Designing a minibinder against a bacterial GYD domain-containing protein

The target is a bacterial GYD domain-containing protein with the sequence: MRYLLESPHTKEECLRELDEILEEGADVLNKFNWACASGEHTGYAIVDARDESEVLTMVPAFIRNKAKIIKLAQFTPEQIRSFH

The starting binder is: NSGYTIRIFMGEDGGRDRVVAEVSRPSGEEILQLLFIFDKNGRLLHLFPEYTEDVAPIFEEQLPTLRKARFSARYTREFLDELEDFIRKLEAAQ

A model of the two together, with the target as the first chain:
């Protein structure tokens, strides 16, 4: 299943979160998009996983309680056209 | 067909709509993934990922159309048609 992981953090938590995610792996870190330019301190990652528990493991433990996971529903253009 | 596949993923939470548009080669290789995040008023908050120099002009040309299409996210068909056109133009530019 596909999820959007949102990992909000404070400005003070930012470097620690980046360091800890990098410790998980550069490939893990590369899945995140960071909203720093807008002033919103949130990381966004699109993740394929079995369930939300697996997605949460990408978030460092110290900030995991702030994480939000949104299950994404898939639509192809062809599927939508076939229904209408 | 020998063309690309286009997949649209949508989710909503806390009044924010999330839209992911994904383009893959027939091989399964993903060549483009766009994440749109809208606020509670339907305004575009974020658009990821960073543009490459090759596609930035096309993306900027189409942004007004995509911004207008955000109101169609509640009318899924129109939004998807506009997004599909945008992706097709990006494909043609590559």
């Amino acid at each position: 299943m596909r999820y959007l992981l949102e990992s909000p953090h404070t400005k003070e938590e930012c470097l620690r979160e980046l360091d800890e995610i990098l410790e998980e792996g550069a490939d893990v870190l590369n899945k995140f998009n960071w909203a720093c330019a807008s002033g919103e301190h949130t990381g966004y990652a699109i993740v394929d996983a079995r369930d939300e528990s697996e997605v949460l493991t990408m978030v460092p433990a110290f900030i995991r309680n702030k994480a939000k996971i949104i299950k994404l529903a898939q639509f192809t253009p062809e599927q939508i056209r076939s229904f209408h | 067909n020998s063309g690309y596949t286009i997949r649209i993923f949508m989710g909503e939470d806390g009044g924010r709509d999330r839209v992911v548009a994904e383009v893959s080669r027939p091989s399964g290789e993903e060549i483009l993934q766009l994440l749109f995040i809208f606020d509670k008023n339907g305004r575009l908050l974020h658009l990821f990922p960073e543009y490459t120099e090759d596609v930035a002009p096309i993306f900027e040309e189409q942004l007004p159309t995509l911004r207008k299409a955000r109101f169609s996210a509640r009318y899924t068909r129109e939004f998807l048609d506009e997004l599909e056109d945008f992706i097709r133009k990006l494909e043609a530019a590559q």

All structures and binding effects described here are computed, not measured.

The first trial makes the binder substitutions V20R, T76N and L80Q. Val20 rests against target Ile46, Leu80 rests against target Ile80, and Thr76 only grazes Ile80. The change is expected to reduce affinity sharply, and the starting design remains the incumbent. The variant cannot be placed reliably on the target, plausibly because polar side chains now face two nonpolar patches.

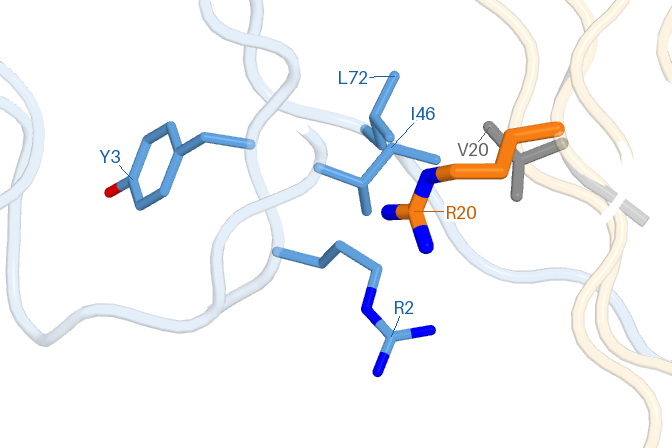
V20R, overlaid on the earlier pose near target Arg2, Ile46 and Leu72, with the old side chain gray, the new one orange and target residues blue. These views use one predicted model apiece and draw its polar contacts as dashes; a bond that most other predictions lack is treated as absent in the text.

Trial 2 combines L35R, I37R and R77L. Binder Leu35 and Ile37 lie against target Tyr44, with Leu35 also reaching target Leu4, while binder Arg77 leans on target Arg81. The predicted effect is strongly negative. Again no dependable binding arrangement emerges, and the cost of burying two arginines in a hydrophobic site is a likely cause.

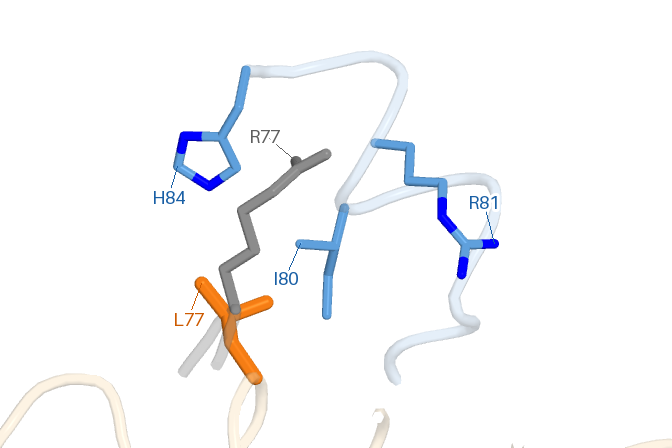
R77L, overlaid on the earlier pose beside target Ile80, Arg81 and His84.

In trial 3, R16Y and R18I replace two binder arginines. Arg16 forms a salt bridge with target Glu40; Arg18 touches target Leu4 and Ile70 and pairs with Glu6, but lies near the positive Lys68. The pair is expected to enhance affinity greatly, and this variant becomes the incumbent. Tyr16 merely brushes target Glu6, while Ile18 nestles among target Leu4, Ile70 and Leu72. Added nonpolar contact and less repulsion may both contribute.

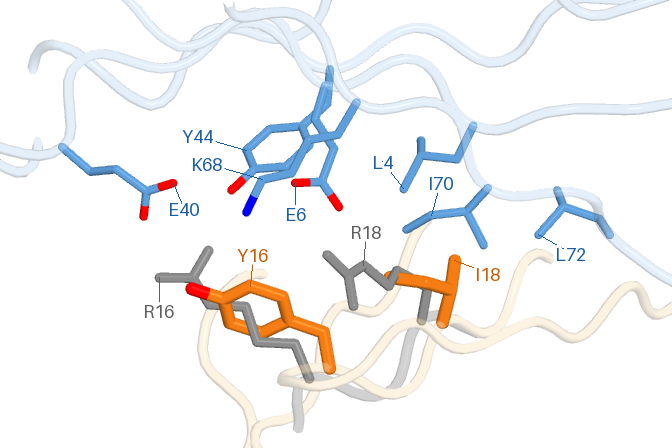
R18I and R16Y among target Leu4, Glu6, Glu40, Lys68, Ile70 and Leu72.

Trial 4 tests I8W, Y16H and E22Q. Binder Ile8 makes a backbone hydrogen bond with target Phe75 and touches target Ile80, Tyr16 grazes target Glu6, and Glu22 pairs with target Arg2. The set is predicted to be neutral and is not kept. Trp8 preserves the backbone bond and adds packing on Phe75, His16 stays marginal, and Gln22 hydrogen-bonds to Arg2, so the main interactions survive in some form.

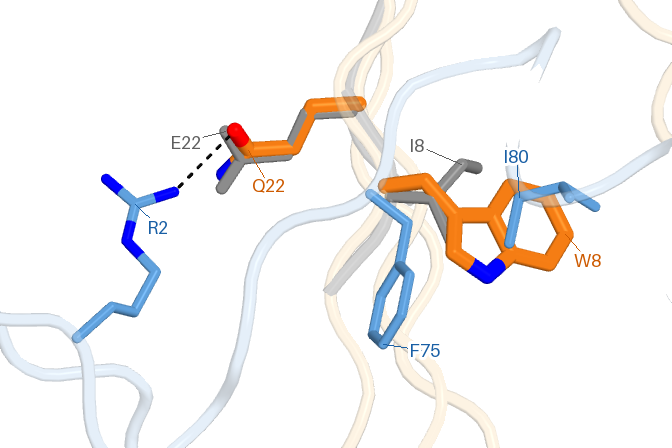
I8W and E22Q with target Arg2, Phe75 and Ile80.

Next come Y16R, I18F and E30R, in trial 5. Binder Tyr16 has little contact, Ile18 sits on target Leu4, Ile70 and Leu72, and Glu30 has no stable partner. These substitutions are predicted to stabilize the complex and are carried forward. Arg16 now forms a salt bridge with target Glu6, and Phe18 covers Leu4 and Ile70. The bridge and the larger ring may outweigh the like charges now facing each other: binder Arg16 and target Lys68, binder Arg30 and target Arg2.

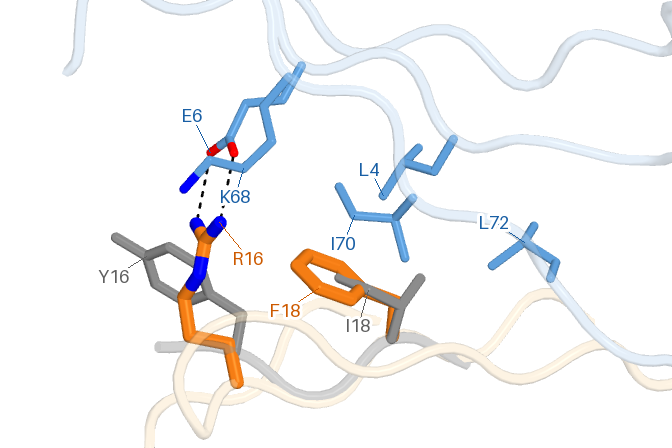
I18F and Y16R near target Leu4, Glu6, Lys68 and Ile70.

Trial 6 introduces I8M and E84P. Binder Ile8 contacts target Phe75 and Ile80, and helical Glu84 pairs with target Arg81. The change is expected to hurt. Met8 keeps the same contacts, so suspicion falls on Pro84, which loses the salt bridge and, lacking a backbone NH, may distort its helix.

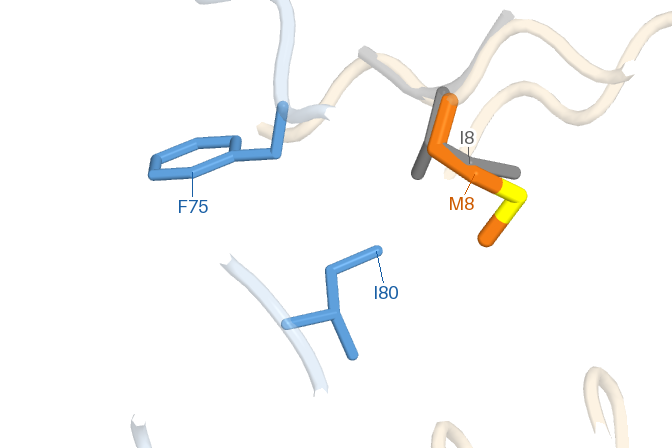
I8M beside target Phe75 and Ile80.

In trial 7 the substitutions are R16F, E22K and Q33N, at binder positions that engage target Glu6, Arg2 and Ile46, respectively. Together they are predicted to be highly deleterious. None of the new side chains holds a lasting contact, and binder Asp13 loses its bridge to target Lys68. An earlier incumbent managed without a salt bridge at position 16, so the charge reversal facing Arg2 is a likelier culprit.

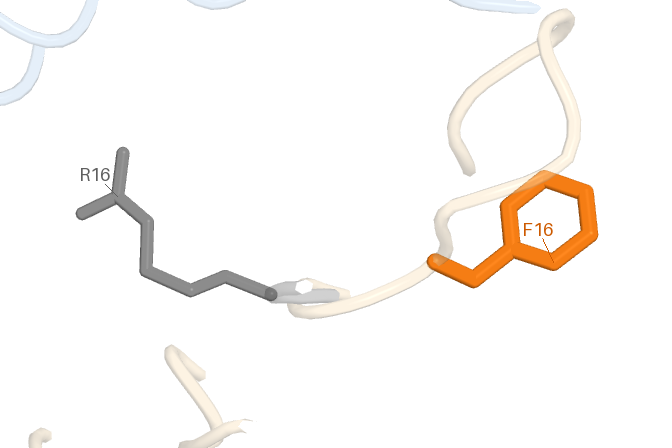
R16F, with the old binder overlaid on the new pose and no target residue near enough to draw.

Trial 8 applies R7S, F18R and E53G. Binder Arg7 sits near the like-charged target Arg2, Phe18 covers target Leu4 and Ile70, and Glu53 makes no regular contact. Little change in affinity is expected, and the incumbent stands. Ser7 removes the repulsion, while Arg18 keeps Leu4 and trades Ile70 for a salt bridge with target Glu6. Position 18 therefore appears able to accept arginine in this setting.

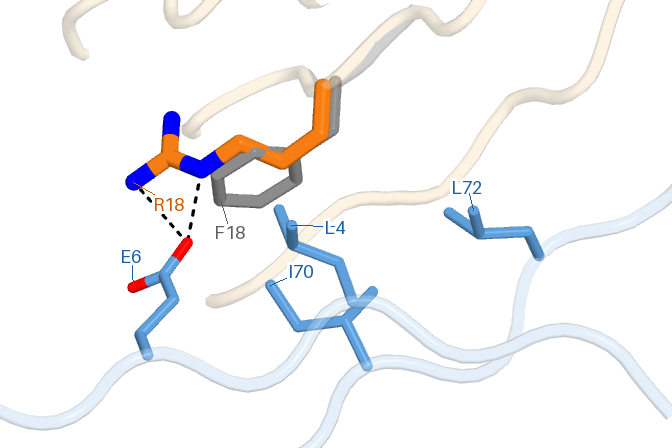
F18R with target Leu4, Glu6, Ile70 and Leu72.

R7L, I37Q and T76D make up trial 9. Binder Arg7 faces target Arg2, Ile37 lies on target Tyr44, and Thr76 now touches target Ile80. The predicted effect is negative. Leu7 reaches target Gln74, Gln37 hydrogen-bonds to Tyr44, and Asp76 hydrogen-bonds to target His84, but several packing contacts elsewhere disappear. The new bonds may not repay the cost of stripping water from polar groups.

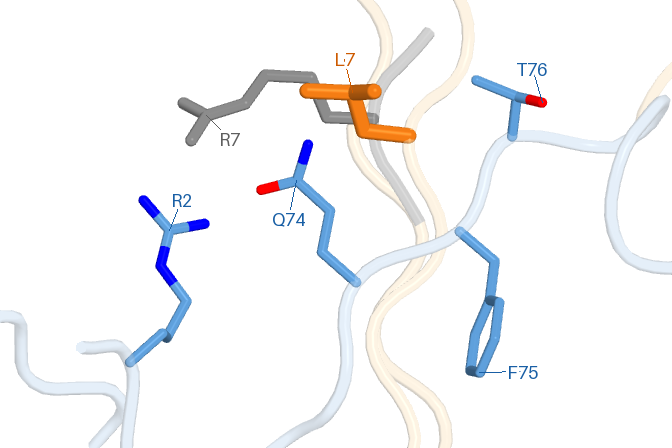
R7L near target Arg2, Gln74 and Phe75.

Trial 10 brings F9I, R77A and E84G. Binder Phe9 spreads over target Arg2, Leu72, Ala73 and Gln74. Binder Arg77 touches target Arg81 and hydrogen-bonds to the backbone of target Phe83, and Glu84 pairs with Arg81. The combination is predicted to destabilize the complex. Ile9 keeps all its neighbors except Ala73, but Ala77 scarcely reaches Arg81 and Gly84 has no partner, which suggests a loosened grip by the helix.

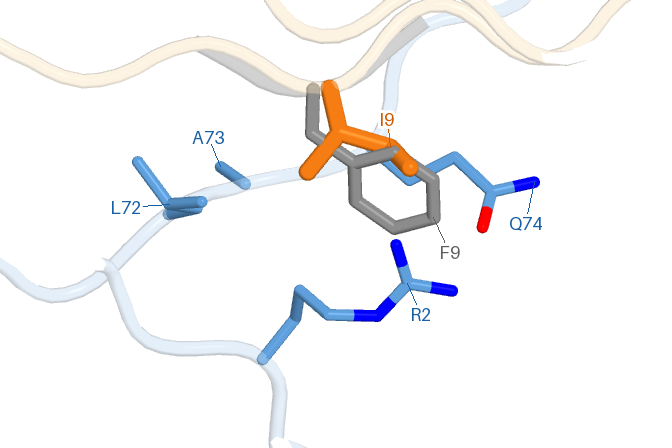
F9I against target Arg2, Leu72, Ala73 and Gln74.

Trial 11 examines G11S, V20D and F48M. Binder Gly11 skims target residues 70 to 72, Val20 touches target Ile46, and Phe48 lies across target Asn33, Trp34, Ala35 and Tyr44. Affinity is expected to fall. Ser11 remains peripheral, and binder Asp20 and Glu12 gain salt bridges to target Arg2 and Lys71, although binder Asp13 loses target Lys68. Met48 no longer reaches Trp34 or Ala35; this reduced coverage and a charge against Ile46 are plausible costs.

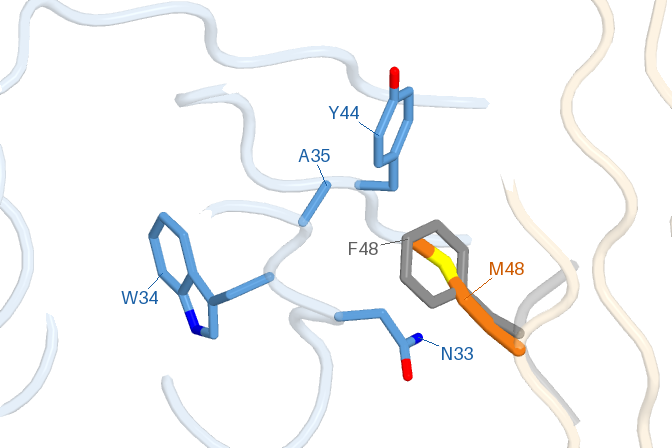
F48M with target Asn33, Trp34, Ala35 and Tyr44.

Trial 12 joins M10I, E50R and Y75F. Binder Met10 makes a backbone hydrogen bond with target Ala73 and touches target Phe75, Ile80 and Phe83; binder Glu50 and Tyr75 have no persistent contacts. The set is predicted to be beneficial and gives a new incumbent. Ile10 retains only Ala73 and Phe75, and binder Phe75 stays out of contact. Arg50, however, hydrogen-bonds to target Asn33 and the backbone of Asn30 and Phe32. Its long reach and multiple donors make it the likeliest source of the gain.

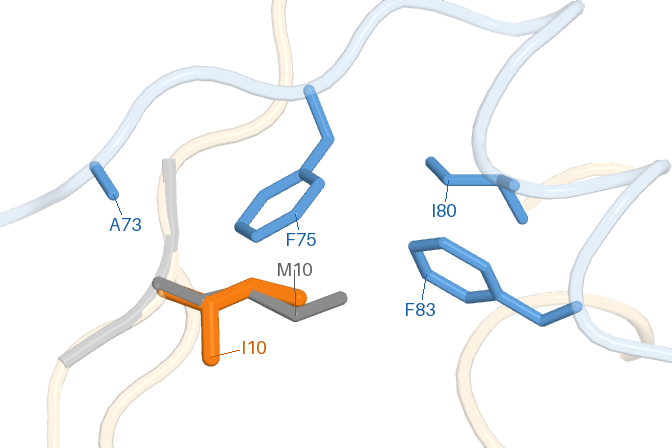
M10I beside target Ala73, Phe75, Ile80 and Phe83.

In trial 13, I8Q and D81E alter binder Ile8, which contacts target Phe75 and Ile80, and Asp81, which pairs with target Arg81. The predicted effect is negligible, so neither is adopted. Gln8 keeps both contacts, whereas Glu81 loses the bridge. That bridge seems dispensable, perhaps because binder Glu84 also serves Arg81.

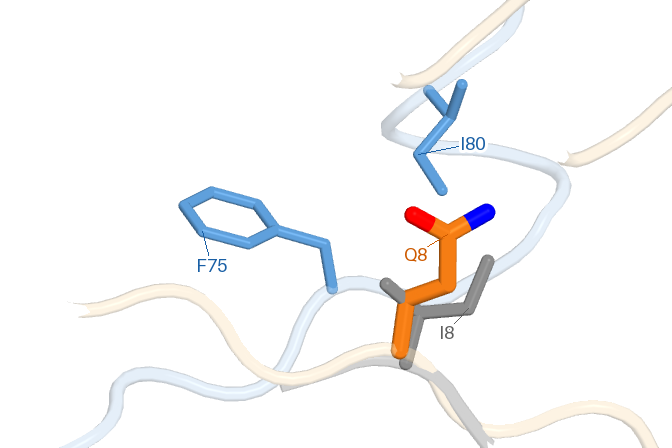
I8Q next to target Phe75 and Ile80.

Trial 14 makes F18V, I37M and F48L. Binder Phe18 covers target Leu4 and Ile70, Ile37 touches target Tyr44, and Phe48 spans target residues 33 to 35 and Tyr44. A large reduction in affinity is expected. Val18 exchanges Ile70 for target Leu72, Met37 stays on Tyr44, and Leu48 loses target Trp34 and Ala35. Binder Arg50 also drops its bond to target Phe32. Shrinking two aromatic residues probably leaves the interface underfilled.

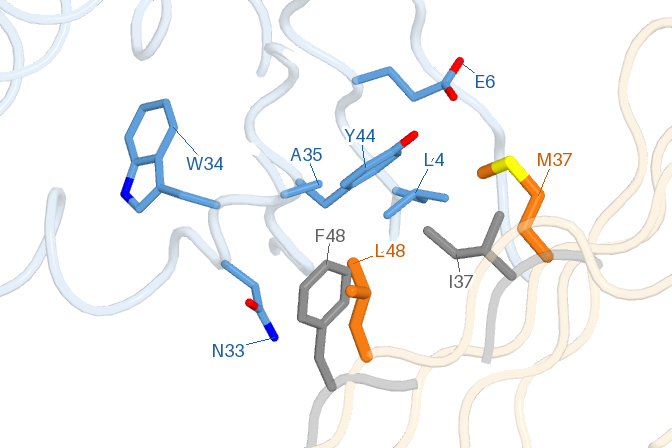
F48L and I37M near target Asn33, Trp34, Ala35 and Tyr44.

Trial 15 pairs I6F with R74I. Binder Ile6 only grazes target Pro77, and Arg74 has no consistent partner. The pair is predicted to be deleterious. Phe6 now rests on Pro77 and Ile74 brushes target Ile80, so the contacts do not explain the result.

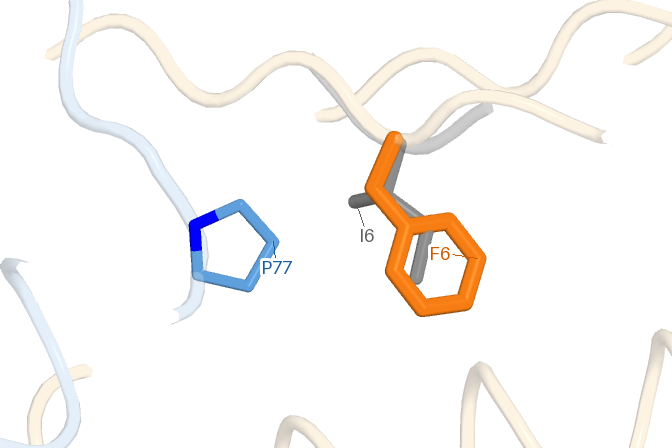
I6F beside target Pro77.

D13T and R77I follow in trial 16. Binder Asp13 touches target Ile70 and pairs with Lys68, while Arg77 lies against target His84 and the like-charged Arg81. Affinity is expected to stay about the same, and the incumbent is retained. Thr13 keeps only Ile70, and Ile77 adds target Ile80 while removing the repulsion. The loss and the gain may cancel.

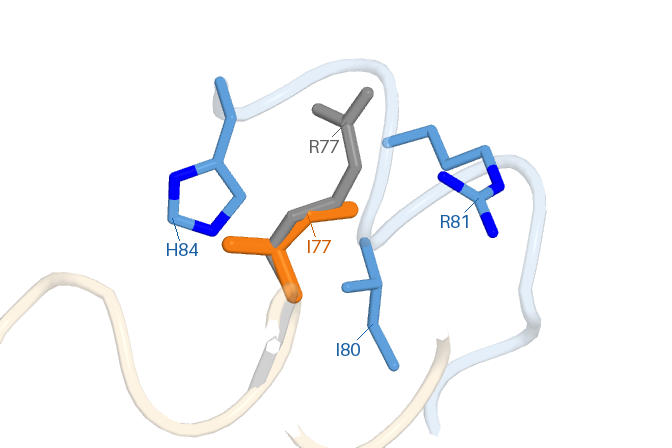
R77I with target Ile80, Arg81 and His84.

Trial 17 uses I8V and D81W, again at the binder positions facing target Phe75 and Ile80, and target Arg81. The substitutions are predicted to be neutral and are set aside. Val8 preserves its contacts and Trp81 finds none, further evidence that the position 81 salt bridge matters little.

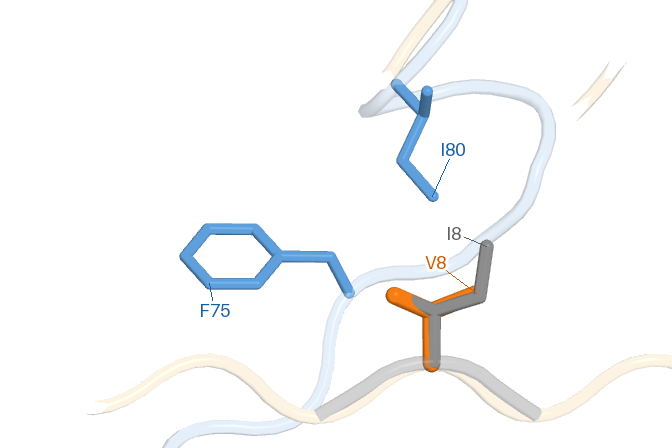
I8V near target Phe75 and Ile80.

Trial 18 combines I8F, F18I and E22D. Binder Ile8 meets target Phe75 and Ile80, Phe18 covers target Leu4 and Ile70, and Glu22 pairs with target Arg2. They are expected neither to help nor to hurt, leaving the incumbent in place. Phe8 adds packing on Phe75, Ile18 also reaches target Leu72, and Asp22 keeps the salt bridge, so each appears an adequate stand-in.

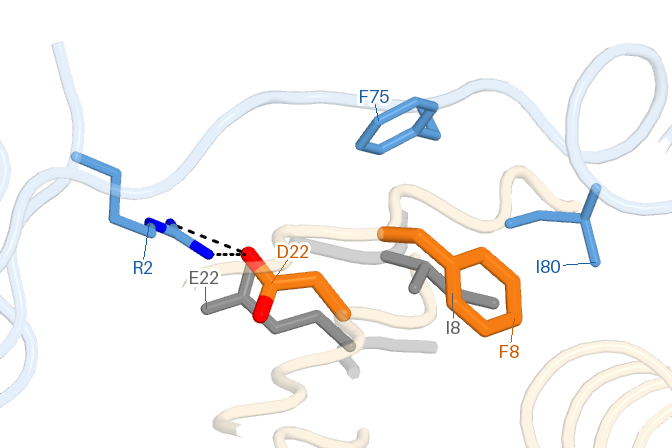
I8F and E22D with target Arg2, Phe75 and Ile80.

The best design is the one from trial 12, with predicted binding far stronger than at the start. Position 16 having returned to arginine, it carries M10I, R18F, E30R, E50R and Y75F: NSGYTIRIFIGEDGGRDFVVAEVSRPSGERILQLLFIFDKNGRLLHLFPRYTEDVAPIFEEQLPTLRKARFSARFTREFLDELEDFIRKLEAAQ

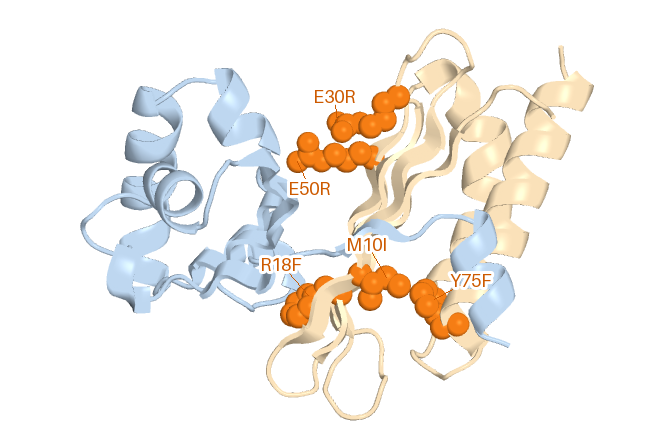
The final complex, with the target pale blue, the binder pale orange and side chains that differ from the start as orange spheres.

The predictions favor a binder that pairs a strand with the target and covers its nonpolar sheet, although grouped substitutions leave individual contributions uncertain. Binder positions 8 and 10 make backbone hydrogen bonds to target Phe75 and Ala73, and position 8 tolerates many side chains. Binder Val20, Leu35 and Ile37 supply hydrophobic cover for target Ile46, Leu4 and Tyr44, as Leu80 does for target Ile80. Phenylalanine or isoleucine suits position 18, with arginine sometimes tolerated, and phenylalanine is preferred at 48, across target residues 33 to 35.

Around this core, the predictions favor binder Arg50 toward the backbone of target Asn30 and Phe32, Arg16 toward target Glu6, an acid or glutamine at 22 toward target Arg2, and Glu84 toward target Arg81. They disfavor charged or polar groups on the hydrophobic core, smaller side chains at 48, lysine at 22, and proline or glycine at 84.